Substitutions in a nanobody against a DUF1934 domain-containing protein

The target is a DUF1934 domain-containing protein from Bacillaceae.

Target sequence: MSSRSAEQVPVKIRVSTHIYNGKTKDSIEWNGFGQYLEKDNGKYIKYEETAEEGTIKTIIKITENEGLILRSGAVKMRLSFIVNKKRNGSYESPYGTFLVETDTKRMSLELSRESLSAGNFDLLYDLKMQGKSNGTYHMTIDFKEETEQK

Starting nanobody, numbered sequentially rather than by an antibody scheme: QVQLQESGGGLVQTGGSLRLSCKASGRLSSSYIVAWSRQAPGKQREFVASIMLLLDSAYYSGSVKGRFTVSRDNAKETVYLQMNDLKPEDSAVYYCAAGFRFYAPSYISRYQYWGRGTQVTVSS

Predicted structure:
């Protein structure tokens, strides 16, 4: 074996996001397929959403001390997460390019004891855009290895 | 939680103007985008214009840019579409929609709340 192995495992993914802004609560759910892999010093969850406006690729990278959400395609977005820290990021959209700030309250990745290709990512943060509060976001991602039988 | 109602449609001659209103029954979150779309008979629905409520940032389709303006009135929970220099091809049912689309216009793939539509007819 001569190649460095980055084992991308096909996974079924459920993304659930609750958004709280003042008295308003919204919930968004997406189900689909993607990849899970562990590479160097990080764990990655990757998935792709296709809609009328085009395709958006999402990469979530989780290391010991930092999480990153990177989106590309129909939008471009970079969000950084460090628990109890404010982090600058960016959001390039049809409405313009905006400076964003995350204030991370909780972030965890729990992997299955029986399968490193199954788990739950839980992220809670406040978001500002151009200095204005844009709500509190509770995102959870459940993933598990896709099997061909049953 | 939010119900939307469009009003202001009607019959107008080419070159005329109309202002559509989209009134929300509840509070519109500052995290929402409010969008206008339209559908003519036998055609697919097409995007017209939208406004990101947090920053009052507007986005327009190429076919209406320069002629249409989207705006809002926070006190009345209402978003407007001012349509100037109307043309026969602008004839359609116009729909208002609202919801969260911050991470990507397509992240939720669809707006969460929709109005019933209002007819705009532009005569020659």
């Amino acid at each position: 074996m001569s190649s460095r192995s980055a084992e991308q495992v096909p996974v079924k993914i459920r993304v659930s996001t609750h958004i709280y802004n003042g008295k308003t609560k919204d919930s968004i759910e997406w189900n689909g397929f993607g990849q899970y892999l562990e590479k160097d010093n990080g764990k990655y969850i990757k998935y792709e959403e296709t809609a009328e406006e085009g395709t958006i690729k999402t990469i979530i990278k989780i290391t010991e001390n930092e999480g990153l959400i990177l989106r590309s395609g129909a939008v471009k977005m970079r969000l950084s997460f460090i628990v109890n820290k404010k982090r600058n990021g960016s959001y390039e959209s049809p409405y313009g390019t905006f400076l964003v700030e995350t204030d991370t309250k909780r972030m965890s990745l729990e992997l299955s004891r029986e399968s490193l290709s199954a788990g739950n990512f839980d992220l809670l943060y406040d978001l500002k855009m151009q200095g204005k509060s844009n709500g509190t976001y509770h995102m959870t991602i459940d993933f598990k290895e896709e099997t061909e039988q049953k | 939680q939010v119900q939307l109602q469009e009003s202001g449609g009607g019959l107008v001659q080419t070159g005329g103007s109309l202002r559509l209103s989209c009134k929300a029954s509840g509070r519109l979150s500052s995290s929402y985008i409010v969008a206008w779309s339209r559908q003519a008979p036998g055609k697919q629905r097409e995007f017209v214009a939208s406004i990101m409520l947090l920053l009052d940032s507007a986005y327009y389709s190429g076919s209406v840019k320069g002629r249409f303006t989207v705006s809002r009135d926070n006190a009345k929970e209402t978003v407007y579409l001012q349509m100037n220099d109307l043309k026969p091809e602008d004839s359609a049912v116009y729909y208002c929609a609202a919801g969260f689309r911050f991470y990507a216009p397509s992240y939720i793939s669809r707006y969460q709340y929709w109005g019933r539509g209002t007819q705009v007819t532009v005569s020659s």

All structures and changes in binding described here are computed predictions, not laboratory measurements.

Should the binder carry I108V, its predicted affinity for the target holds steady. In CDR3, I108 has no stable partner, whereas the smaller valine rests against target I28 in a shifted pose. Binder F100 and F102 lose some hydrophobic contacts, which may offset the gains. The starting sequence remains the working design.

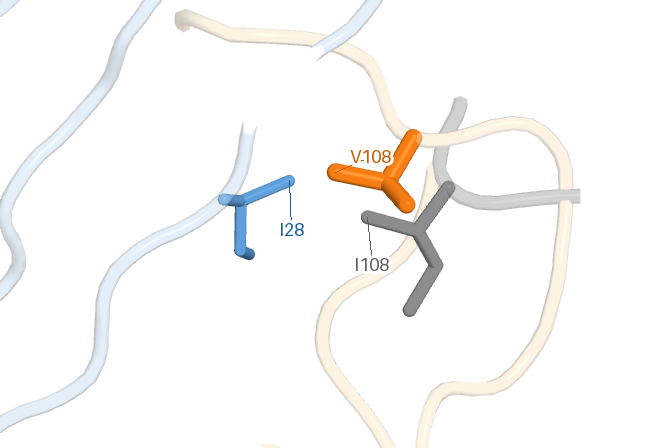
I108V beside target I28, with the old side chain in gray, the new one in orange and the target in blue. The close-ups each come from a single predicted structure, whose polar contacts are dashed; the text counts only contacts that most of the models share.

Introducing L55I and Y59T into CDR2 is expected to leave binding intact. Isoleucine keeps the leucine's contact with target F98 but loses M129 and Q130, and threonine only grazes target P94 and Y95, where the tyrosine ring lay. The pose shifts and CDR3 finds other contacts, perhaps in compensation. Neither substitution is kept.

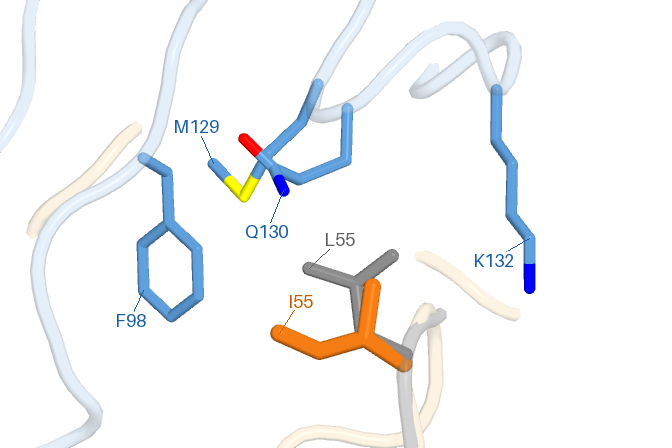
L55I with target F98, M129, Q130 and K132.

The L54N and L55I substitutions together sharply reduce predicted affinity and are discarded. In CDR2, L54 sits against target M129, K132 and N134, which asparagine scarcely reaches, while I55 again retains only target F98. Since L55I is tolerated in the previous mutant, the likelier cause is a polar amide facing the nonpolar parts of methionine and lysine, although L54N is not tested alone.

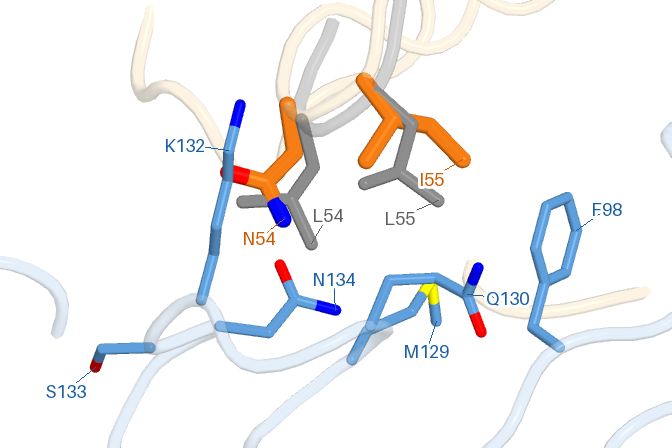
L54N and L55I with target F98, M129, Q130 and K132 to N134.

Should the binder carry Y59W, its affinity is predicted to rise. Like tyrosine, tryptophan lies against target P94 and Y95, and its larger ring system probably covers this loop more fully. In CDR3, Y107 also gains contact with target I56, and S109 a hydrogen bond to target E52. This mutant becomes the working design.

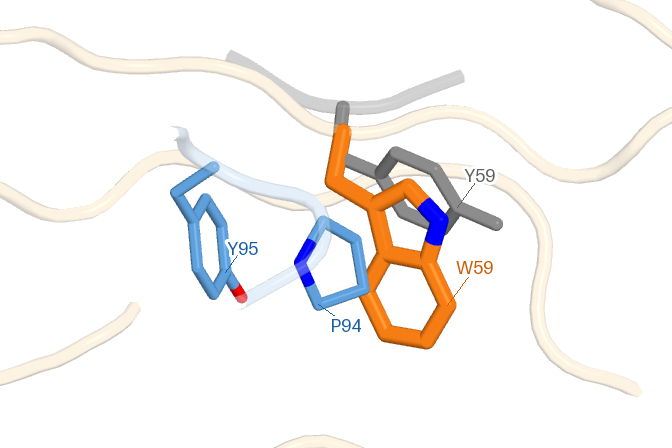
Y59W with target P94 and Y95.

Introducing S30R into CDR1 lowers modelled binding. Arginine preserves the serine's hydrogen bond to target N21 and adds bonds to S133, but binder S29, M52 and P105 lose their packing against target T24, Y91 and V75, respectively. The added polar contacts apparently do not repay those losses, and S30 stays.

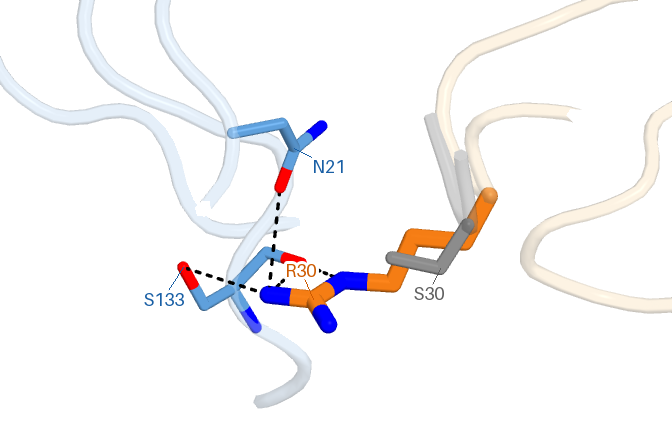
S30R with target N21 and S133.

The Y32Q substitution greatly reduces predicted affinity. Both side chains at this CDR1 position hydrogen-bond to target D26, but only tyrosine also packs against it, which suggests that the ring matters beyond the bond. A new salt bridge between binder R110 and target E49 does not rescue the mutant, and Y32 is retained.

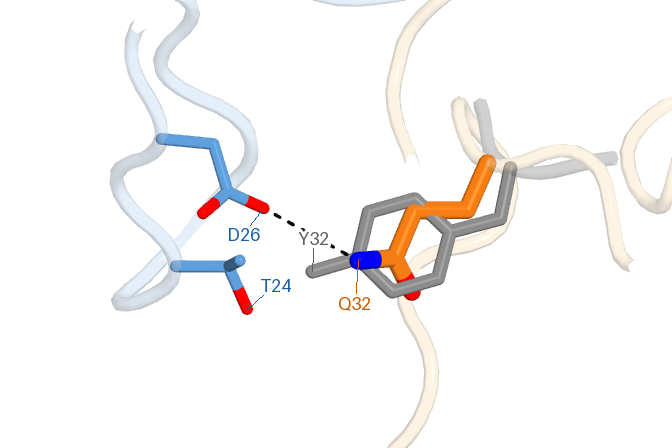
Y32Q with target T24 and D26.

Should the binder carry L54M and A58P, its computed affinity falls steeply. Methionine keeps target K132 and N134 but loses M129, and proline, like alanine, only brushes target Y95. The pose shifts and several CDR3 contacts disappear. Either methionine's flexibility or proline's constraint on the CDR2 backbone could be responsible, and both are dropped.

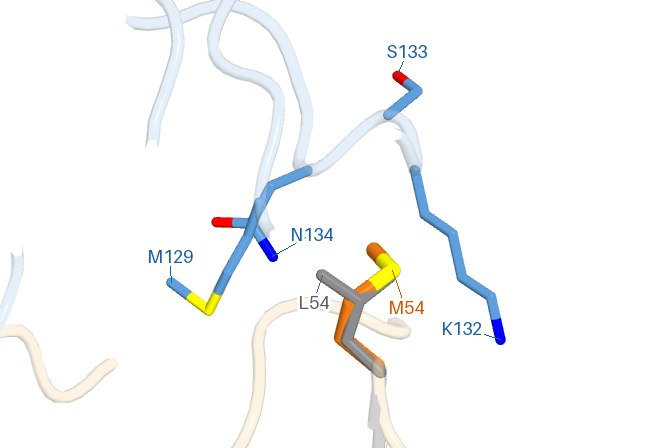
L54M with target M129, K132, S133 and N134.

Introducing L54I leaves predicted binding about the same. Isoleucine holds target K132 but gives up M129 and N134, so those two contacts appear dispensable when the side chain remains branched and hydrophobic. Meanwhile, CDR3 trades a hydrogen bond to target E52 for one to E53. The working design keeps L54.

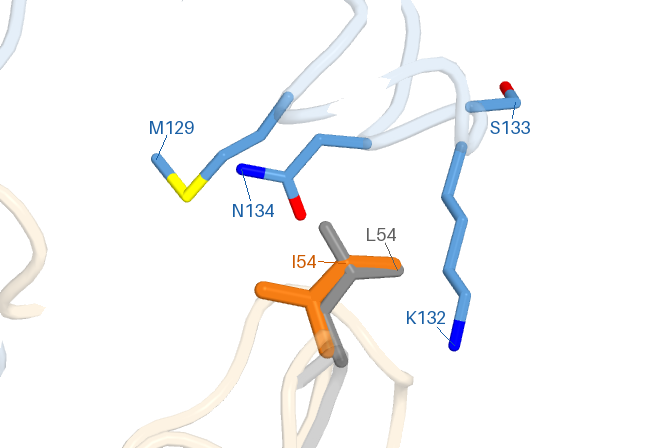
L54I with target M129, K132, S133 and N134.

The S31F substitution strongly reduces expected affinity and is rejected. In the working design, this CDR1 serine lies just at the edge of contact with target N21 and N134. A phenyl ring may be too bulky there, but the mutant cannot be placed reliably on the target, so no contacts confirm this.

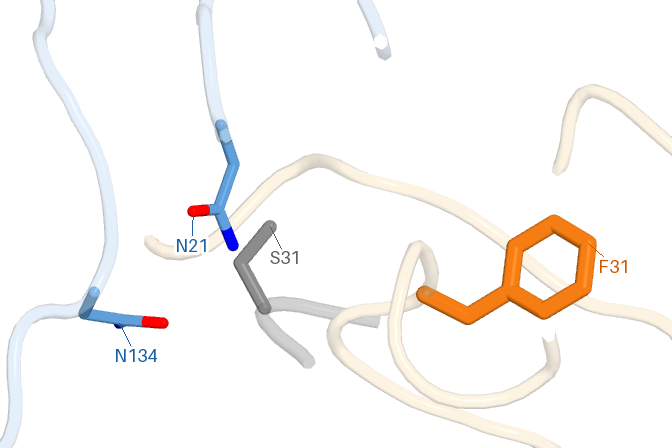
S31F laid onto the working design's pose, with target N21 and N134.

Should the binder carry Y113R, its predicted affinity drops sharply. This CDR3 tyrosine only skims target D26, and arginine finds no lasting partner. The local contacts do not explain so large an effect, though losses at binder M52, Y107 and S109 hint that the ring supports the binding loops. Y113 stays.

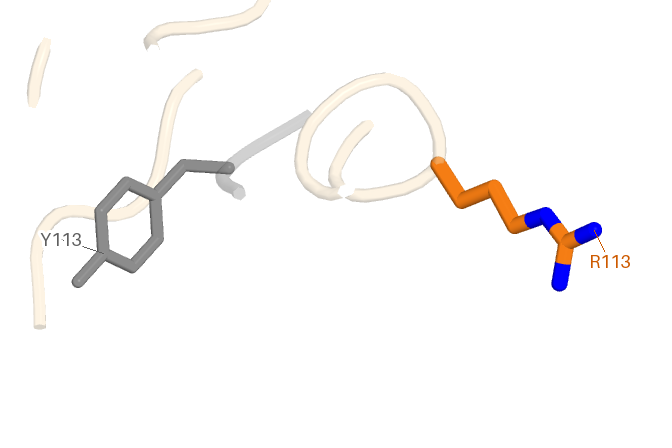
Y113R with the old binder laid onto the new pose and no target residue near enough to draw.

Introducing D56G and Y103Q is predicted to preserve binding. Position 56 in CDR2 makes no consistent contact in either form. In CDR3, Y103 leans on target R71, whereas glutamine meets target M129 and hydrogen-bonds to N134 in a shifted pose. These contacts may balance those lost at target Y91 and V75. The working design is unchanged.

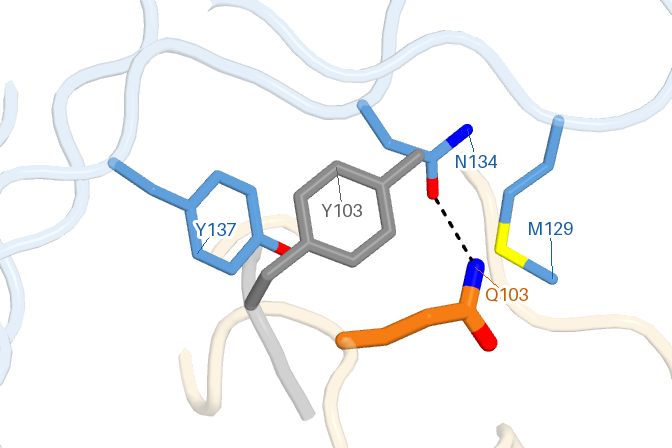
Y103Q with target M129, N134 and Y137, the old binder laid onto the new pose.

The F102R substitution severely reduces modelled affinity. In CDR3, F102 nestles among target M77, Y91 and M129, and its backbone hydrogen-bonds to Y91. Arginine instead lies against target I28 and forms a salt bridge with E49, close to the like charge of R71. Leaving the hydrophobic cluster, together with that repulsion, probably outweighs the bridge. F102 is retained.

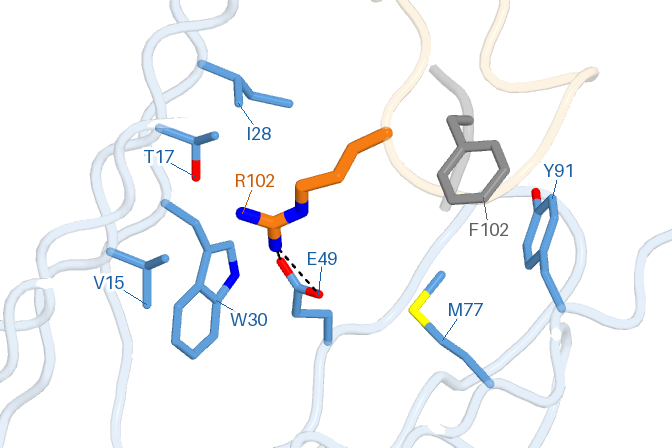
F102R with target residues including I28, E49, M77 and Y91.

Should the binder carry Y107F, its affinity is expected to rise. The CDR3 tyrosine touches target A51 and I56 and hydrogen-bonds to the backbone of E49. Phenylalanine forgoes that bond but packs more broadly, across target E49, A51, E53, G54, T55 and I56, while the backbones of binder I108 and S109 bond to target E53. Removing the hydroxyl seems to let the ring settle more closely. This mutant becomes the working design.

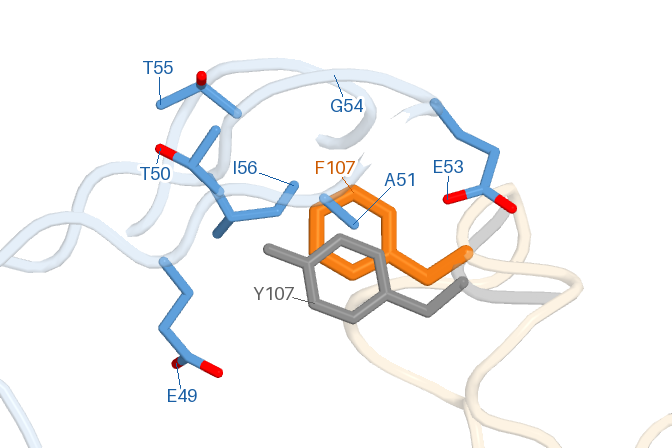
Y107F with target E49 to A51 and E53 to I56.

Introducing I108Q lowers predicted binding. The backbone bond from I108 to target E53 is lost, and glutamine makes only glancing contact with target I28, E29 and E49. The pose shifts, and binder F102 loses its contact with target M77 and its bond to Y91. Given the earlier tolerance of valine, a branched nonpolar residue may help shape this loop. I108 stays.

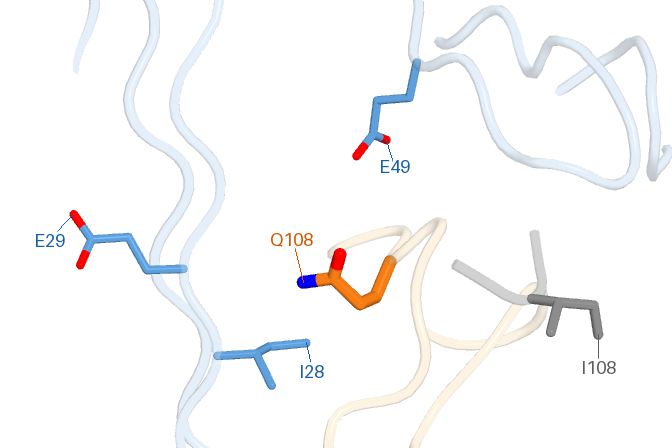
I108Q with target I28, E29 and E49, the old binder laid onto the new pose.

The F100N and S106T substitutions in CDR3 together enhance predicted affinity. F100 contacts target I19, I28 and Y137, whereas asparagine keeps I19 and both touches and hydrogen-bonds to D26. S106 hardly reaches target E53 and A74, but threonine, with its extra methyl group, fits against A74 and P94. Binder R101 also takes up target I28 and forms a salt bridge with E49. Neither substitution can be credited alone, and both enter the working design.

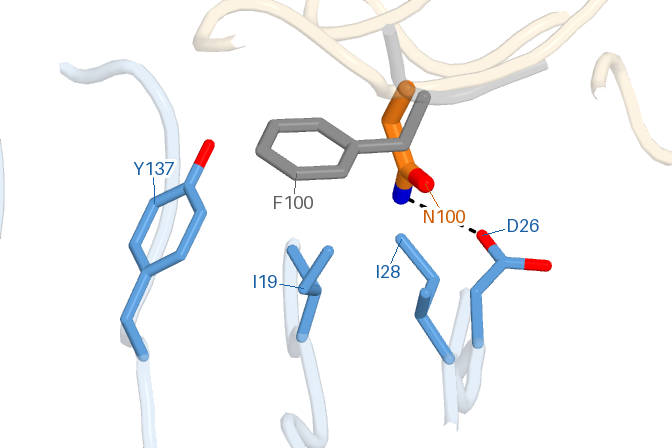
F100N with target I19, D26, I28 and Y137.

Should the binder carry N100T, its computed affinity changes little. Threonine still rests on target D26 but lacks the asparagine's hydrogen bond to it and the contact with target I19. That bond therefore seems inessential, with either small polar residue serving. The working design keeps N100.

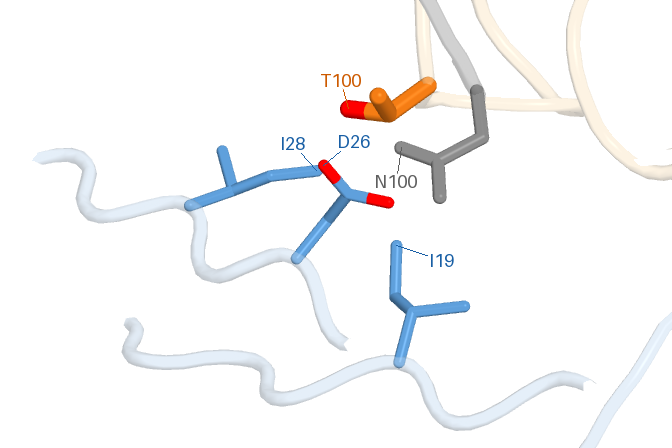
N100T with target I19, D26 and I28.

Introducing L54M and F107I greatly lowers predicted binding. Methionine again loses target M129, isoleucine retains only target A51 and I56 from the ring's broad footprint, and binder I33 and S50 lose interactions with target Y95. The missing flat ring is a plausible cause, but L54M also appears in an earlier mutant that fares badly, so the effects cannot be separated. Neither is kept.

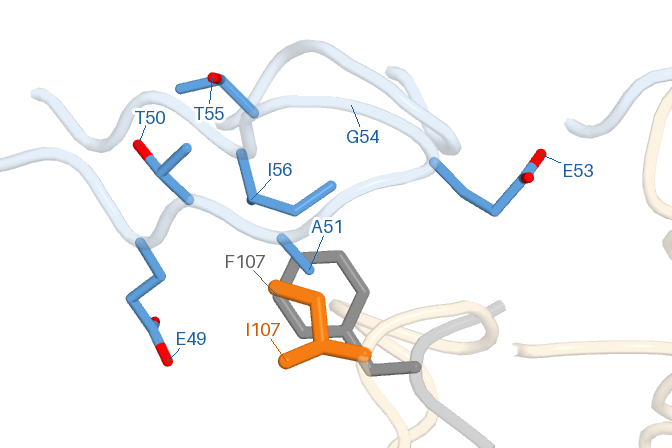
F107I with target E49 to A51 and E53 to I56.

The best design overall carries Y59W, F100N, S106T and Y107F. It is predicted to bind far better than the start, and its interface is modelled with confidence.

Final sequence: QVQLQESGGGLVQTGGSLRLSCKASGRLSSSYIVAWSRQAPGKQREFVASIMLLLDSAWYSGSVKGRFTVSRDNAKETVYLQMNDLKPEDSAVYYCAAGNRFYAPTFISRYQYWGRGTQVTVSS

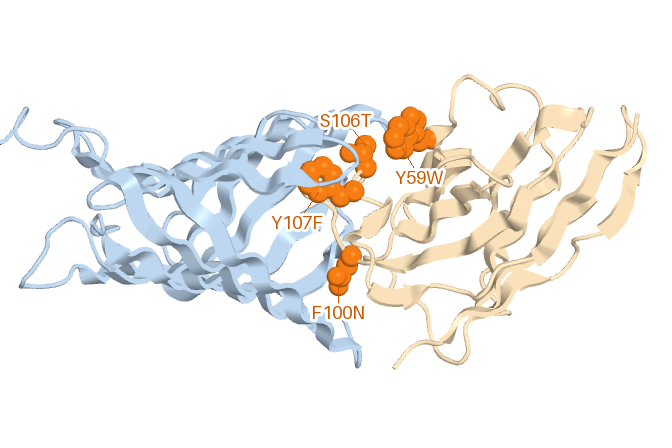
The final complex, with the target in pale blue, the binder in pale orange and the side chains that differ from the start as orange spheres.

The predictions favor a binder that places aromatic rings on several distinct patches: F102 among target M77, Y91, L127, M129 and Y137, F107 across target E49, A51 and E53 to I56, W59 on target P94 and Y95, and Y32 on target D26. Around these, they favor leucine or isoleucine at binder position 54, beside target K132, and a small polar residue at binder position 100 in combination with T106. They also favor keeping binder S30, S31, I108 and Y113, although some of these make little direct contact.

The predictions disfavor bulky side chains at binder positions 30 and 31, glutamine at 32 or 108, and arginine at 102 or 113. Asparagine or methionine at 54, proline at 58 and isoleucine at 107 are suspect, though each is seen only alongside another substitution. On this target, a new hydrogen bond or salt bridge is not expected to help when it costs the packing of a key ring such as binder Y32 or F102.